Mutating a nanobody against Devosia chlorophyllide reductase

Target, chlorophyllide reductase from Devosia (possibly a single domain): MSPALKPVLFAALLSLTPTLAVAQTASSTDTGMISIAQVFELAERADGDRGARMAVTAYLAALGETTRALLQQAEARGISPVRCNTDISLTKHSVLEALHAAAPDSARWSNTPATPIIVADMFDRAGCL

Starting nanobody, numbered sequentially along the chain: QVQLVESGGGLVQAGGSLRLSCAASRRDDYFYYTAWFRQAPGKEREFVAKIMWTGRSTTYGDSVKGRFTISRDNAEYLVYLQMDSLKPEDTAVYYCAASKGYSSSDSTSGFEYWGQGTQVTVSS

Structure prediction before any mutation:
């Protein structure tokens, strides 16, 4: 008889499956934007979870590629809103560093949008004016 | 709407120090850049310093480099200007300014939001 296998754990035992463990504990912001909490959760799981790794990789690639494509189009038309010293770039490290610096209080992570911070950091690193 | 509030101005003797603070009227406003400008009587507003939201990048006007330090406390939504080794020519109204734009700028046209200003007077 094992008290470690209580009926409550059995009712939630199926939450031991990856599907139940992946039940979203991090939410988007009140306005529907990707939150800092969501980015941190995906990045934390990325080494051991291919779904999380693909999601964070796609998110960061989309941010960098979209920004670069828009800047290239604007520059070709002579209406670029910024001029940068180097190409824009992202790394997982630079993203996590920027998010921690912008929001050191973890109580705010679930309602702080991540994308505006990451884009601003990307522009700053590239020396955009 | 959004309102920036400066505090910490006053009268100080040359060689002294003063710390200015800038607070946003709403804690959930995020400004990618916050800056200090100053304006002496009869002069145009002059760039003093700016800081990016993450605190990574800071920029200073040539006349204040090495004497002034801009910093921020993101937990309290505050930006500070520490002014050391003050000179009479630092006498001015100091304005906090902020931008939601991603582009870094050190001209007044790069900032959409402005405080009312706080007077700093440095006596000799």
């Amino acid at each position: 008889m094992s008290p470690a296998l209580k009926p409550v754990l059995f009712a939630a035992l199926l939450s031991l499956t990856p599907t139940l463990a992946v039940a979203q504990t991090a939410s988007s912001t009140d306005t529907g934007m990707i939150s800092i909490a969501q980015v941190f959760e995906l990045a934390e799981r990325a080494d051991g979870d291919r779904g999380a790794r693909m999601a964070v990789t796609a998110y960061l690639a989309a941010l960098g590629e979209t920004t670069r494509a828009l800047l290239q189009q604007a520059e070709a038309r002579g209406i670029s809103p910024v001029r940068c010293n180097t190409d824009i770039s992202l790394t997982k490290h630079s993203v996590l560093e920027a998010l921690h610096a912008a929001a050191p209080d973890s109580a705010r992570w679930s309602n702080t949008p991540a994308t505006p911070i990451i884009v601003a950091d990307m522009f700053d690193r590239a020396g955009c004016l | 709407q959004v309102q920036l509030v400066e505090s910490g101005g006053g009268l100080v003797q040359a060689g002294g120090s003063l710390r200015l603070s800038c607070a946003a009227s709403r804690r959930d406003d995020y400004f990618y850049y916050t800056a200090w400008f100053r304006q002496a009587p009869g002069k145009e507003r002059e760039f003093v310093a700016k800081i990016m939201w993450t605190g990574r990048s800071t920029t200073y006007g040539d006349s204040v480099k090495g004497r002034f330090t801009i910093s921020r406390d993101n937990a309290e939504y505050l930006v500070y200007l520490q002014m050391d080794s003050l000179k009479p020519e630092d006498t001015a109204v100091y304005y906090c300014a902020a931008s939601k734009g991603y582009s870094s700028s050190d001209s007044t046209s790069g900032f959409e939001y402005w405080g009312q200003g706080t007077q700093v007077t440095v006596s000799s």

All structures and binding changes here are computational predictions, not observations.

Step 1. The Y33R variant is assessed, and its predicted binding is weaker than that of the starting sequence, which remains the working design. In the binder's CDR1, Tyr33 hydrogen-bonds to target Asp124. Arginine could in principle pair with that carboxylate, but the variant has no reliable modelled pose. Opposite charge alone seems not to replace the rigid ring and its hydroxyl.

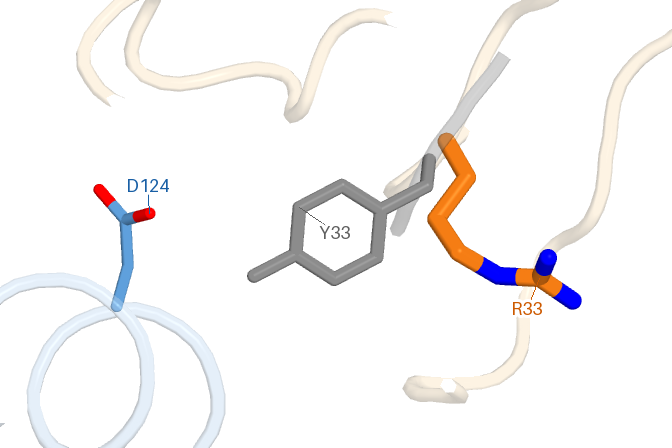
Y33R near target Asp124, with the old side chain gray, the new one orange and target residues blue. In every panel, a dashed line is a polar contact in that particular model; the text goes by what most predictions agree on, which may be fewer bonds.

Step 2. Where S57T/S104N is made, predicted affinity slips, and the pair is dropped. Binder Ser57, in CDR2, also hydrogen-bonds to target Asp124, while binder Ser104, in CDR3, grazes target Cys128 and Leu129. Both replacements stay polar but add bulk. The complex cannot be modelled with confidence, and the loss cannot be assigned to either mutation.

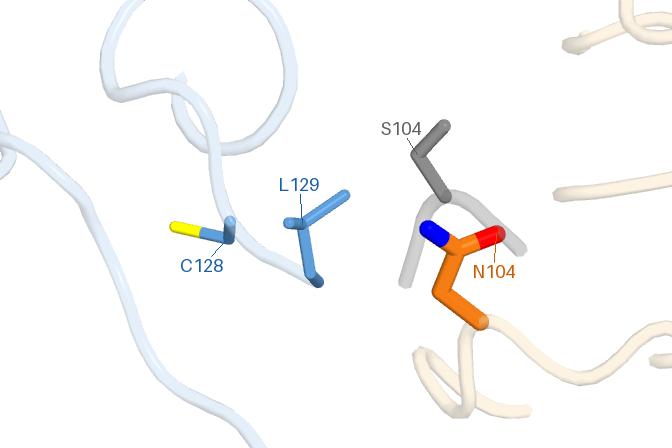
S104N beside target Cys128 and Leu129.

Step 3. The Y33W variant is predicted to engage the target far less strongly than the working design does, and is discarded. Tryptophan keeps an aromatic ring but is larger and lacks the hydroxyl that tyrosine offers target Asp124. No dependable pose emerges, so a need for tyrosine's particular shape and donor position is an inference.

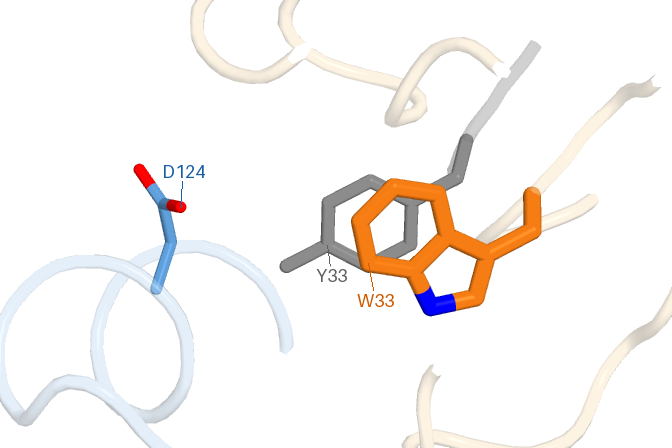
Y33W with target Asp124.

Step 4. The S104T mutation compromises predicted affinity and is not kept. Threonine retains the hydroxyl and adds only a methyl group near target Cys128 and Leu129, yet the binder's placement becomes uncertain. Serine's light contact does little to explain this, though branching close to the backbone may disfavor the local shape of CDR3.

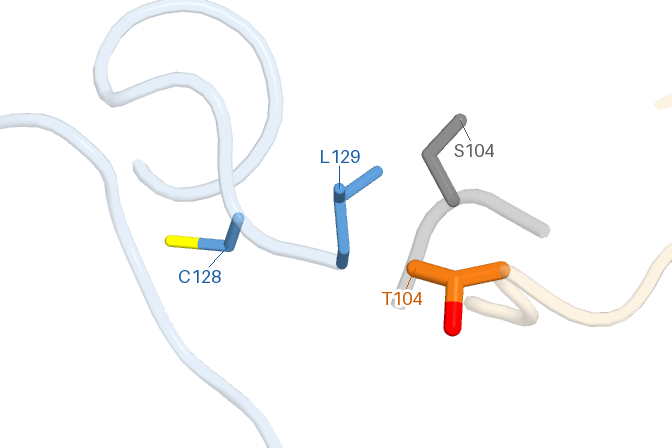
S104T next to target Cys128 and Leu129.

Step 5. Per the model, binding after Y32K/T54L moves sharply downward, and the working design stands. Binder Tyr32, in CDR1, rests on target Ala120, and binder Thr54, in CDR2, on target Ala98. Lysine brings a charge to a nonpolar helical surface, while leucine adds bulk and removes a hydroxyl. Either could be costly, and there is no trustworthy pose to distinguish them.

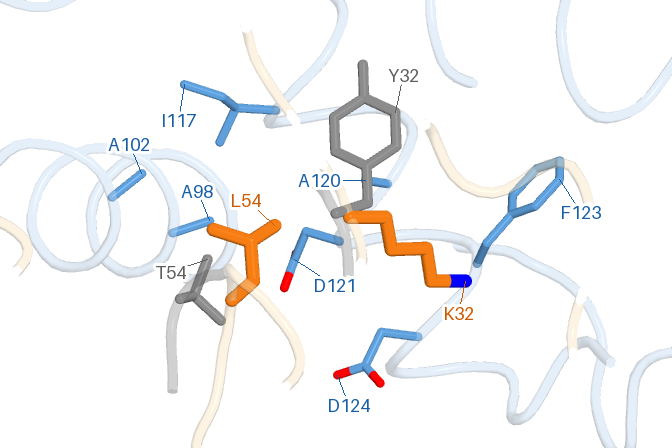
Y32K/T54L among target residues including Ala98, Ile117, Ala120 and Asp121.

Step 6. For T54S, predicted binding is far weaker than that of the working design, so threonine stays. Serine keeps the hydroxyl but lacks the methyl group, and the model no longer settles on a pose. The small, branched shape of threonine probably matters for a close fit against target Ala98.

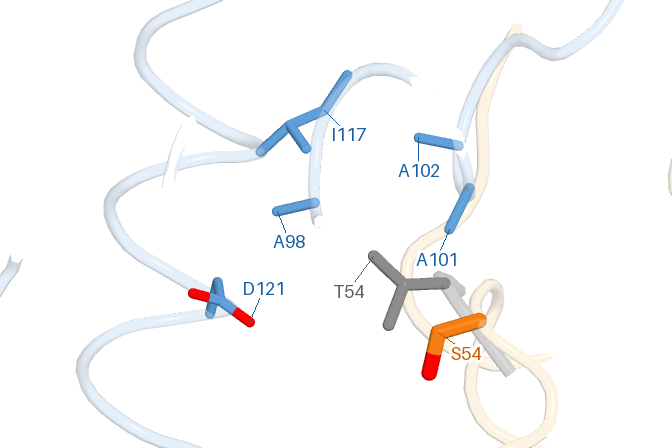
T54S with target Ala98, Ala101, Ala102, Ile117 and Asp121.

Step 7. With S104R, the binder's predicted affinity falls, and the mutation is set aside. A long, charged side chain replaces the serine beside target Cys128 and Leu129, and the resulting pose is unreliable. Asparagine, threonine and arginine have all appeared in weaker variants, suggesting that this position favors a compact residue.

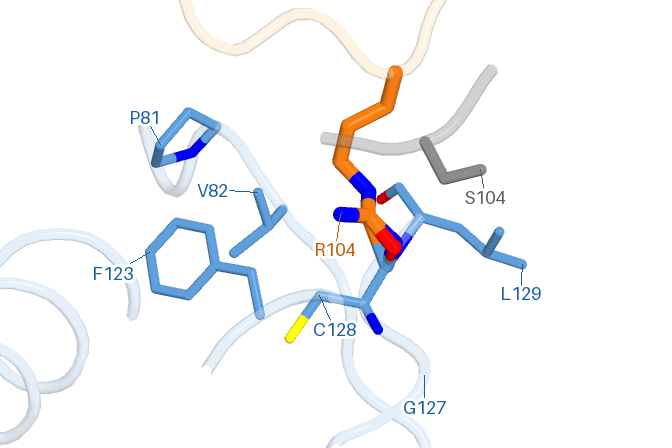
S104R near target residues including Phe123, Cys128 and Leu129.

Step 8. The M52G variant is predicted to hold the target more strongly, and it becomes the working design. In CDR2, binder Met52 lies against target Ala120, Asp121 and Asp124, whereas glycine only brushes Asp124. Binder Arg56 also gains a salt bridge to target Glu97. Methionine may have been crowding the acidic side chains, and removing it could let the loop settle more comfortably. A residue in contact is not necessarily a helpful one.

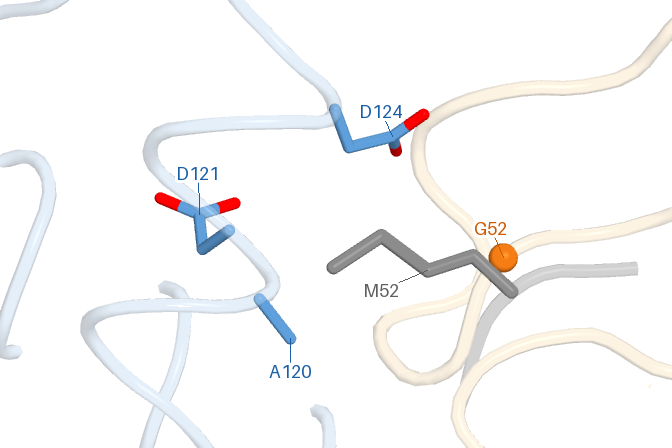
M52G opposite target Ala120, Asp121 and Asp124.

Step 9. The G52L/S57V mutations severely compromise predicted affinity and are rejected. Leucine restores hydrophobic bulk at binder position 52, and valine removes the hydroxyl with which binder Ser57 bonds to target Asp124. Both would make the carboxylate's surroundings less polar, a plausible cost, but no credible pose is found and their effects are not separated.

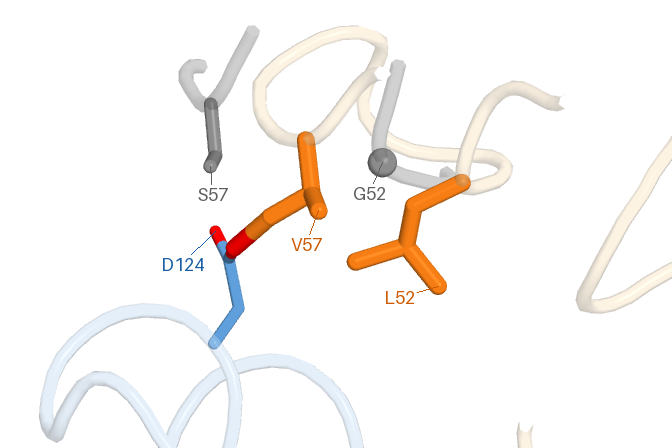
G52L/S57V around target Asp124.

Step 10. Modelled binding after W53L moves strongly upward, and the mutation joins M52G in the working design. In CDR2, binder Leu53 meets the same target residues as the tryptophan, Ala102 and Ile117, and binder Tyr30 gains contact with target Thr112. The smaller aliphatic side chain probably fits this nonpolar patch between helices better than the broad indole ring does.

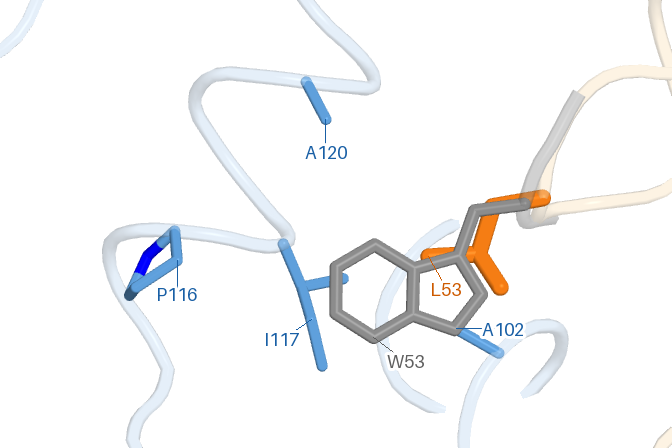
W53L with target Ala102, Pro116, Ile117 and Ala120.

Step 11. The Y30T variant has predicted binding on par with the working design and is not adopted. Binder Tyr30, in CDR1, leans on target Thr112 and Ile117, while threonine makes no lasting contact. Binder Thr54 also loses its contact with target Asp121. These interactions appear to contribute little on balance.

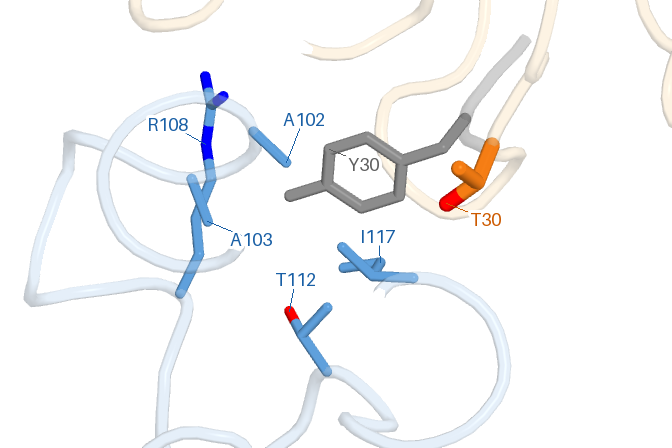
Y30T near target residues including Arg108, Thr112 and Ile117.

Step 12. Where Y33A is made, predicted affinity drops steeply, so tyrosine is retained. Binder Tyr33 both hydrogen-bonds to and lies against target Asp124, and alanine does neither. The pose shifts, separating binder Leu53 from target Ala102, binder Thr54 from target Ala101, and binder Arg56 from its packing with target Arg125. Together with the arginine and tryptophan results, this suggests that Tyr33 is an anchor that helps position CDR2.

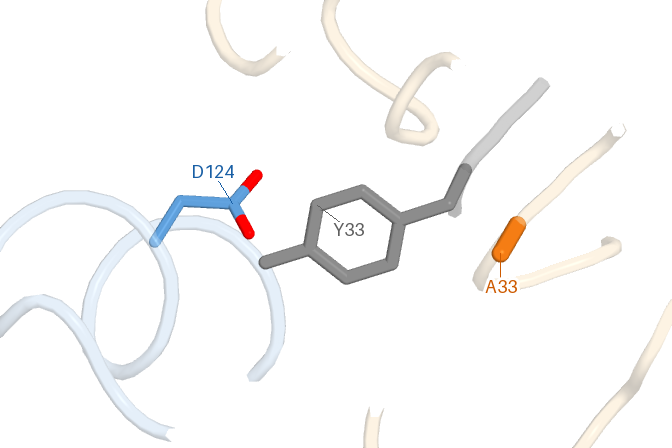
Y33A facing target Asp124.

Step 13. The Y30L/S104D variant is expected to engage the target far less strongly than the working design, and is discarded. Binder Leu30 keeps contact with target Ile117 but not Thr112. In the working design, binder Ser104 now makes a main-chain hydrogen bond with the backbone of target Cys128; aspartate loses it and sits against target Leu129. Packing also disappears between binder Tyr33 and target Asp124, and between binder Thr54 and target Asp121. Since position 30 tolerates threonine, the aspartate is the likelier cause, though it is not tested alone.

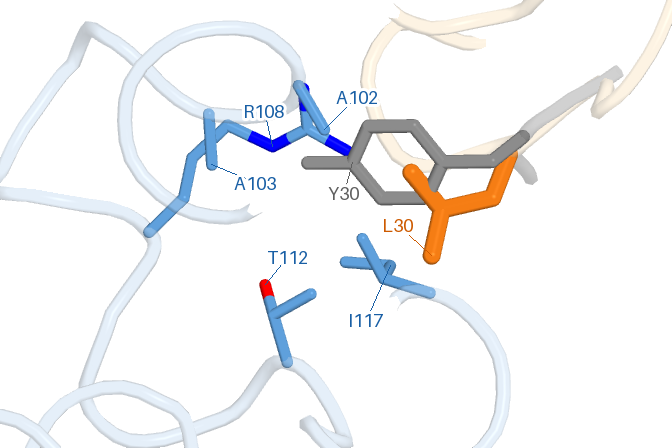
Y30L near target residues including Ala102, Thr112 and Ile117.

Step 14. The T58K/G101L mutations boost predicted affinity, and both enter the working design. Neither binder position, 58 in CDR2 or 101 in CDR3, touches the target consistently before or after, so the contacts do not explain the gain. An effect on loop conformation is possible, but neither mutation can be credited individually.

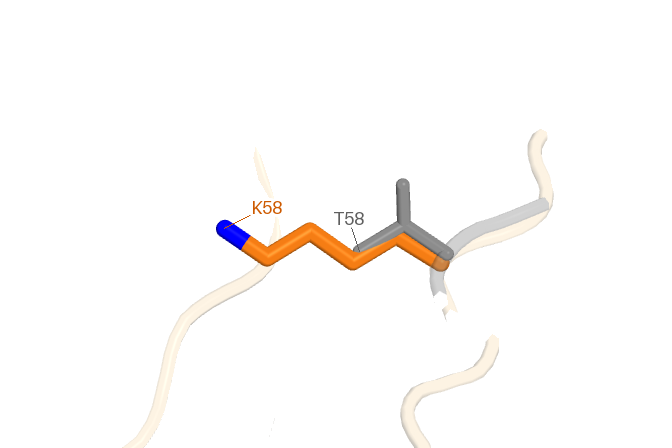
T58K, with no target residue close enough to be drawn.

Step 15. Per the model, binding after Y32W moves neither up nor down appreciably, and tyrosine stays. Binder Trp32 keeps the contact with target Ala120 and extends to Pro116 and Ile117. The site evidently has room for a larger aromatic ring, but the wider coverage brings no predicted benefit.

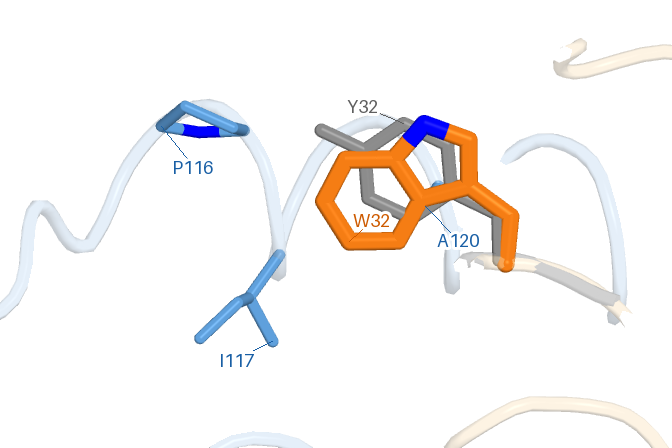
Y32W against target Pro116, Ile117 and Ala120.

Step 16. For T54R, predicted binding is far weaker than that of the working design, which is unchanged. Binder Thr54 nestles against target Ala98, Ala101 and Asp121. Arginine keeps the Ala98 contact and forms salt bridges with target Glu97 and Asp121, but also approaches the like-charged target Arg125. Binder Leu53 loses target Ile117, and binder framework Asn74 loses target Ala102 and Pro104. Both pick up packing on target Ala101, while binder Tyr30 reaches target Ala102. Repulsion and rearranged packing seem to outweigh the salt bridges. As with serine, departing from threonine's shape appears costly.

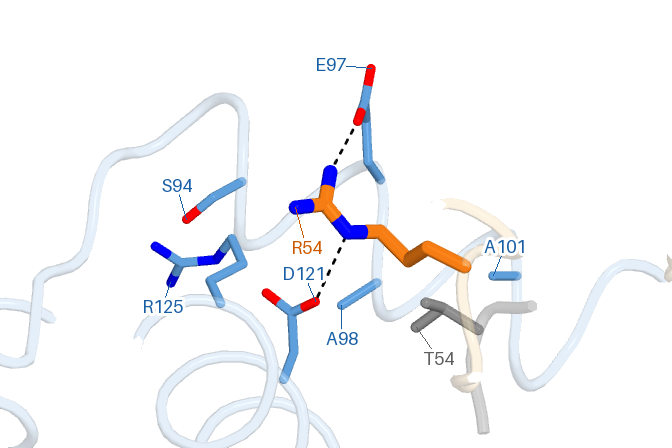
T54R among target residues including Glu97, Ala98, Asp121 and Arg125.

Step 17. With Y32L/S104G, predicted affinity slips, and neither mutation is kept. Binder Leu32 covers target Pro116, Ile117 and Ala120, as tryptophan does. Binder Gly104 loses the backbone bond to target Cys128 and only skims Leu129. Binder Ser57 still touches target Asp124 but no longer hydrogen-bonds to it, binder Thr54 leaves target Ala101, and binder Tyr30 trades target Ile117 for Pro113. The lost hydrogen bonds may explain the decline, although the mutations are not separated. Glycine could loosen CDR3, so small size alone may not suffice at position 104.

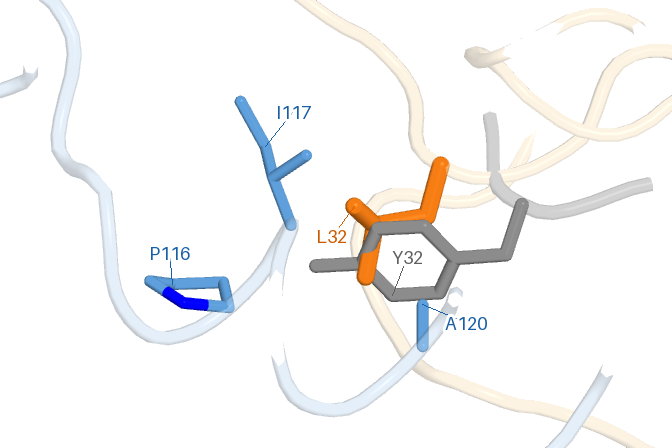
Y32L against target Pro116, Ile117 and Ala120.

Step 18. The R27N/S57T variant is predicted to engage the target about as strongly as the working design, and is not adopted. In CDR1, binder Arg27 lies just within reach of target Arg108; asparagine removes that like-charge pairing, and its backbone hydrogen-bonds to Arg108. Binder Thr57 preserves the hydrogen bond to target Asp124 and adds packing there. Threonine thus looks tolerable, which points tentatively to S104N as the problem in step 2.

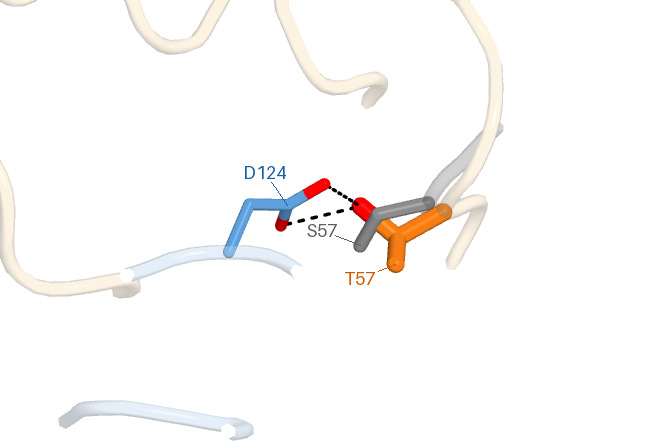
S57T beside target Asp124.

The best design overall is the working design from step 14, carrying M52G/W53L/T58K/G101L. It has a confidently modelled interface and is predicted to bind far more strongly than the starting nanobody.

Final sequence: QVQLVESGGGLVQAGGSLRLSCAASRRDDYFYYTAWFRQAPGKEREFVAKIGLTGRSKTYGDSVKGRFTISRDNAEYLVYLQMDSLKPEDTAVYYCAASKLYSSSDSTSGFEYWGQGTQVTVSS

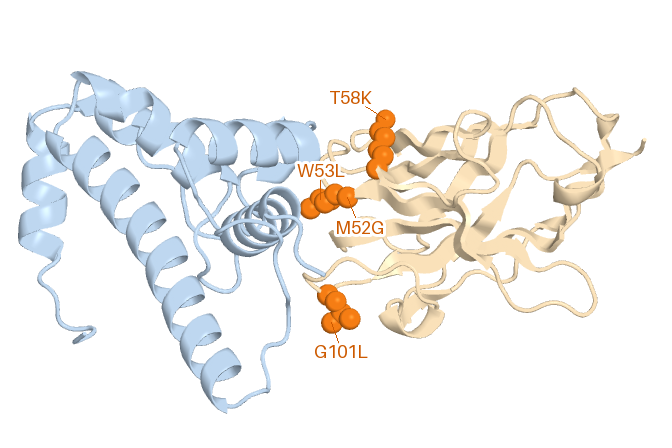
The final complex, with the target pale blue, the binder pale orange and side chains that differ from the start shown as orange spheres.

The predictions favor a binder that meets target Asp124 with hydroxyl groups: tyrosine at position 33, and serine or probably threonine at 57. The nearby helical surface favors compact CDR2 residues, with glycine at 52, leucine at 53 against target Ala102 and Ile117, and threonine at 54 against target Ala98, Ala101 and Asp121. Serine is preferred at binder position 104, where the backbone pairs with target Cys128. Lys58 and Leu101 are favored together, for reasons the contacts leave open.

Other modelled contacts are never tested by mutation. Binder Arg56 forms a salt bridge with target Asp121, binder Tyr102 covers target Val119, Ala120 and Phe123, and binder Ser103 touches target Leu129. From the framework, Asn74 hydrogen-bonds to the backbone of target Ala101, and Tyr77 to target Arg108. Binder positions 30 and 32 allow some latitude, accepting threonine and tryptophan respectively.

The predictions argue against replacing binder Tyr33, Thr54 or Ser104, against restoring bulk at 52 or 53, and against adding arginine simply because an acidic target residue is nearby.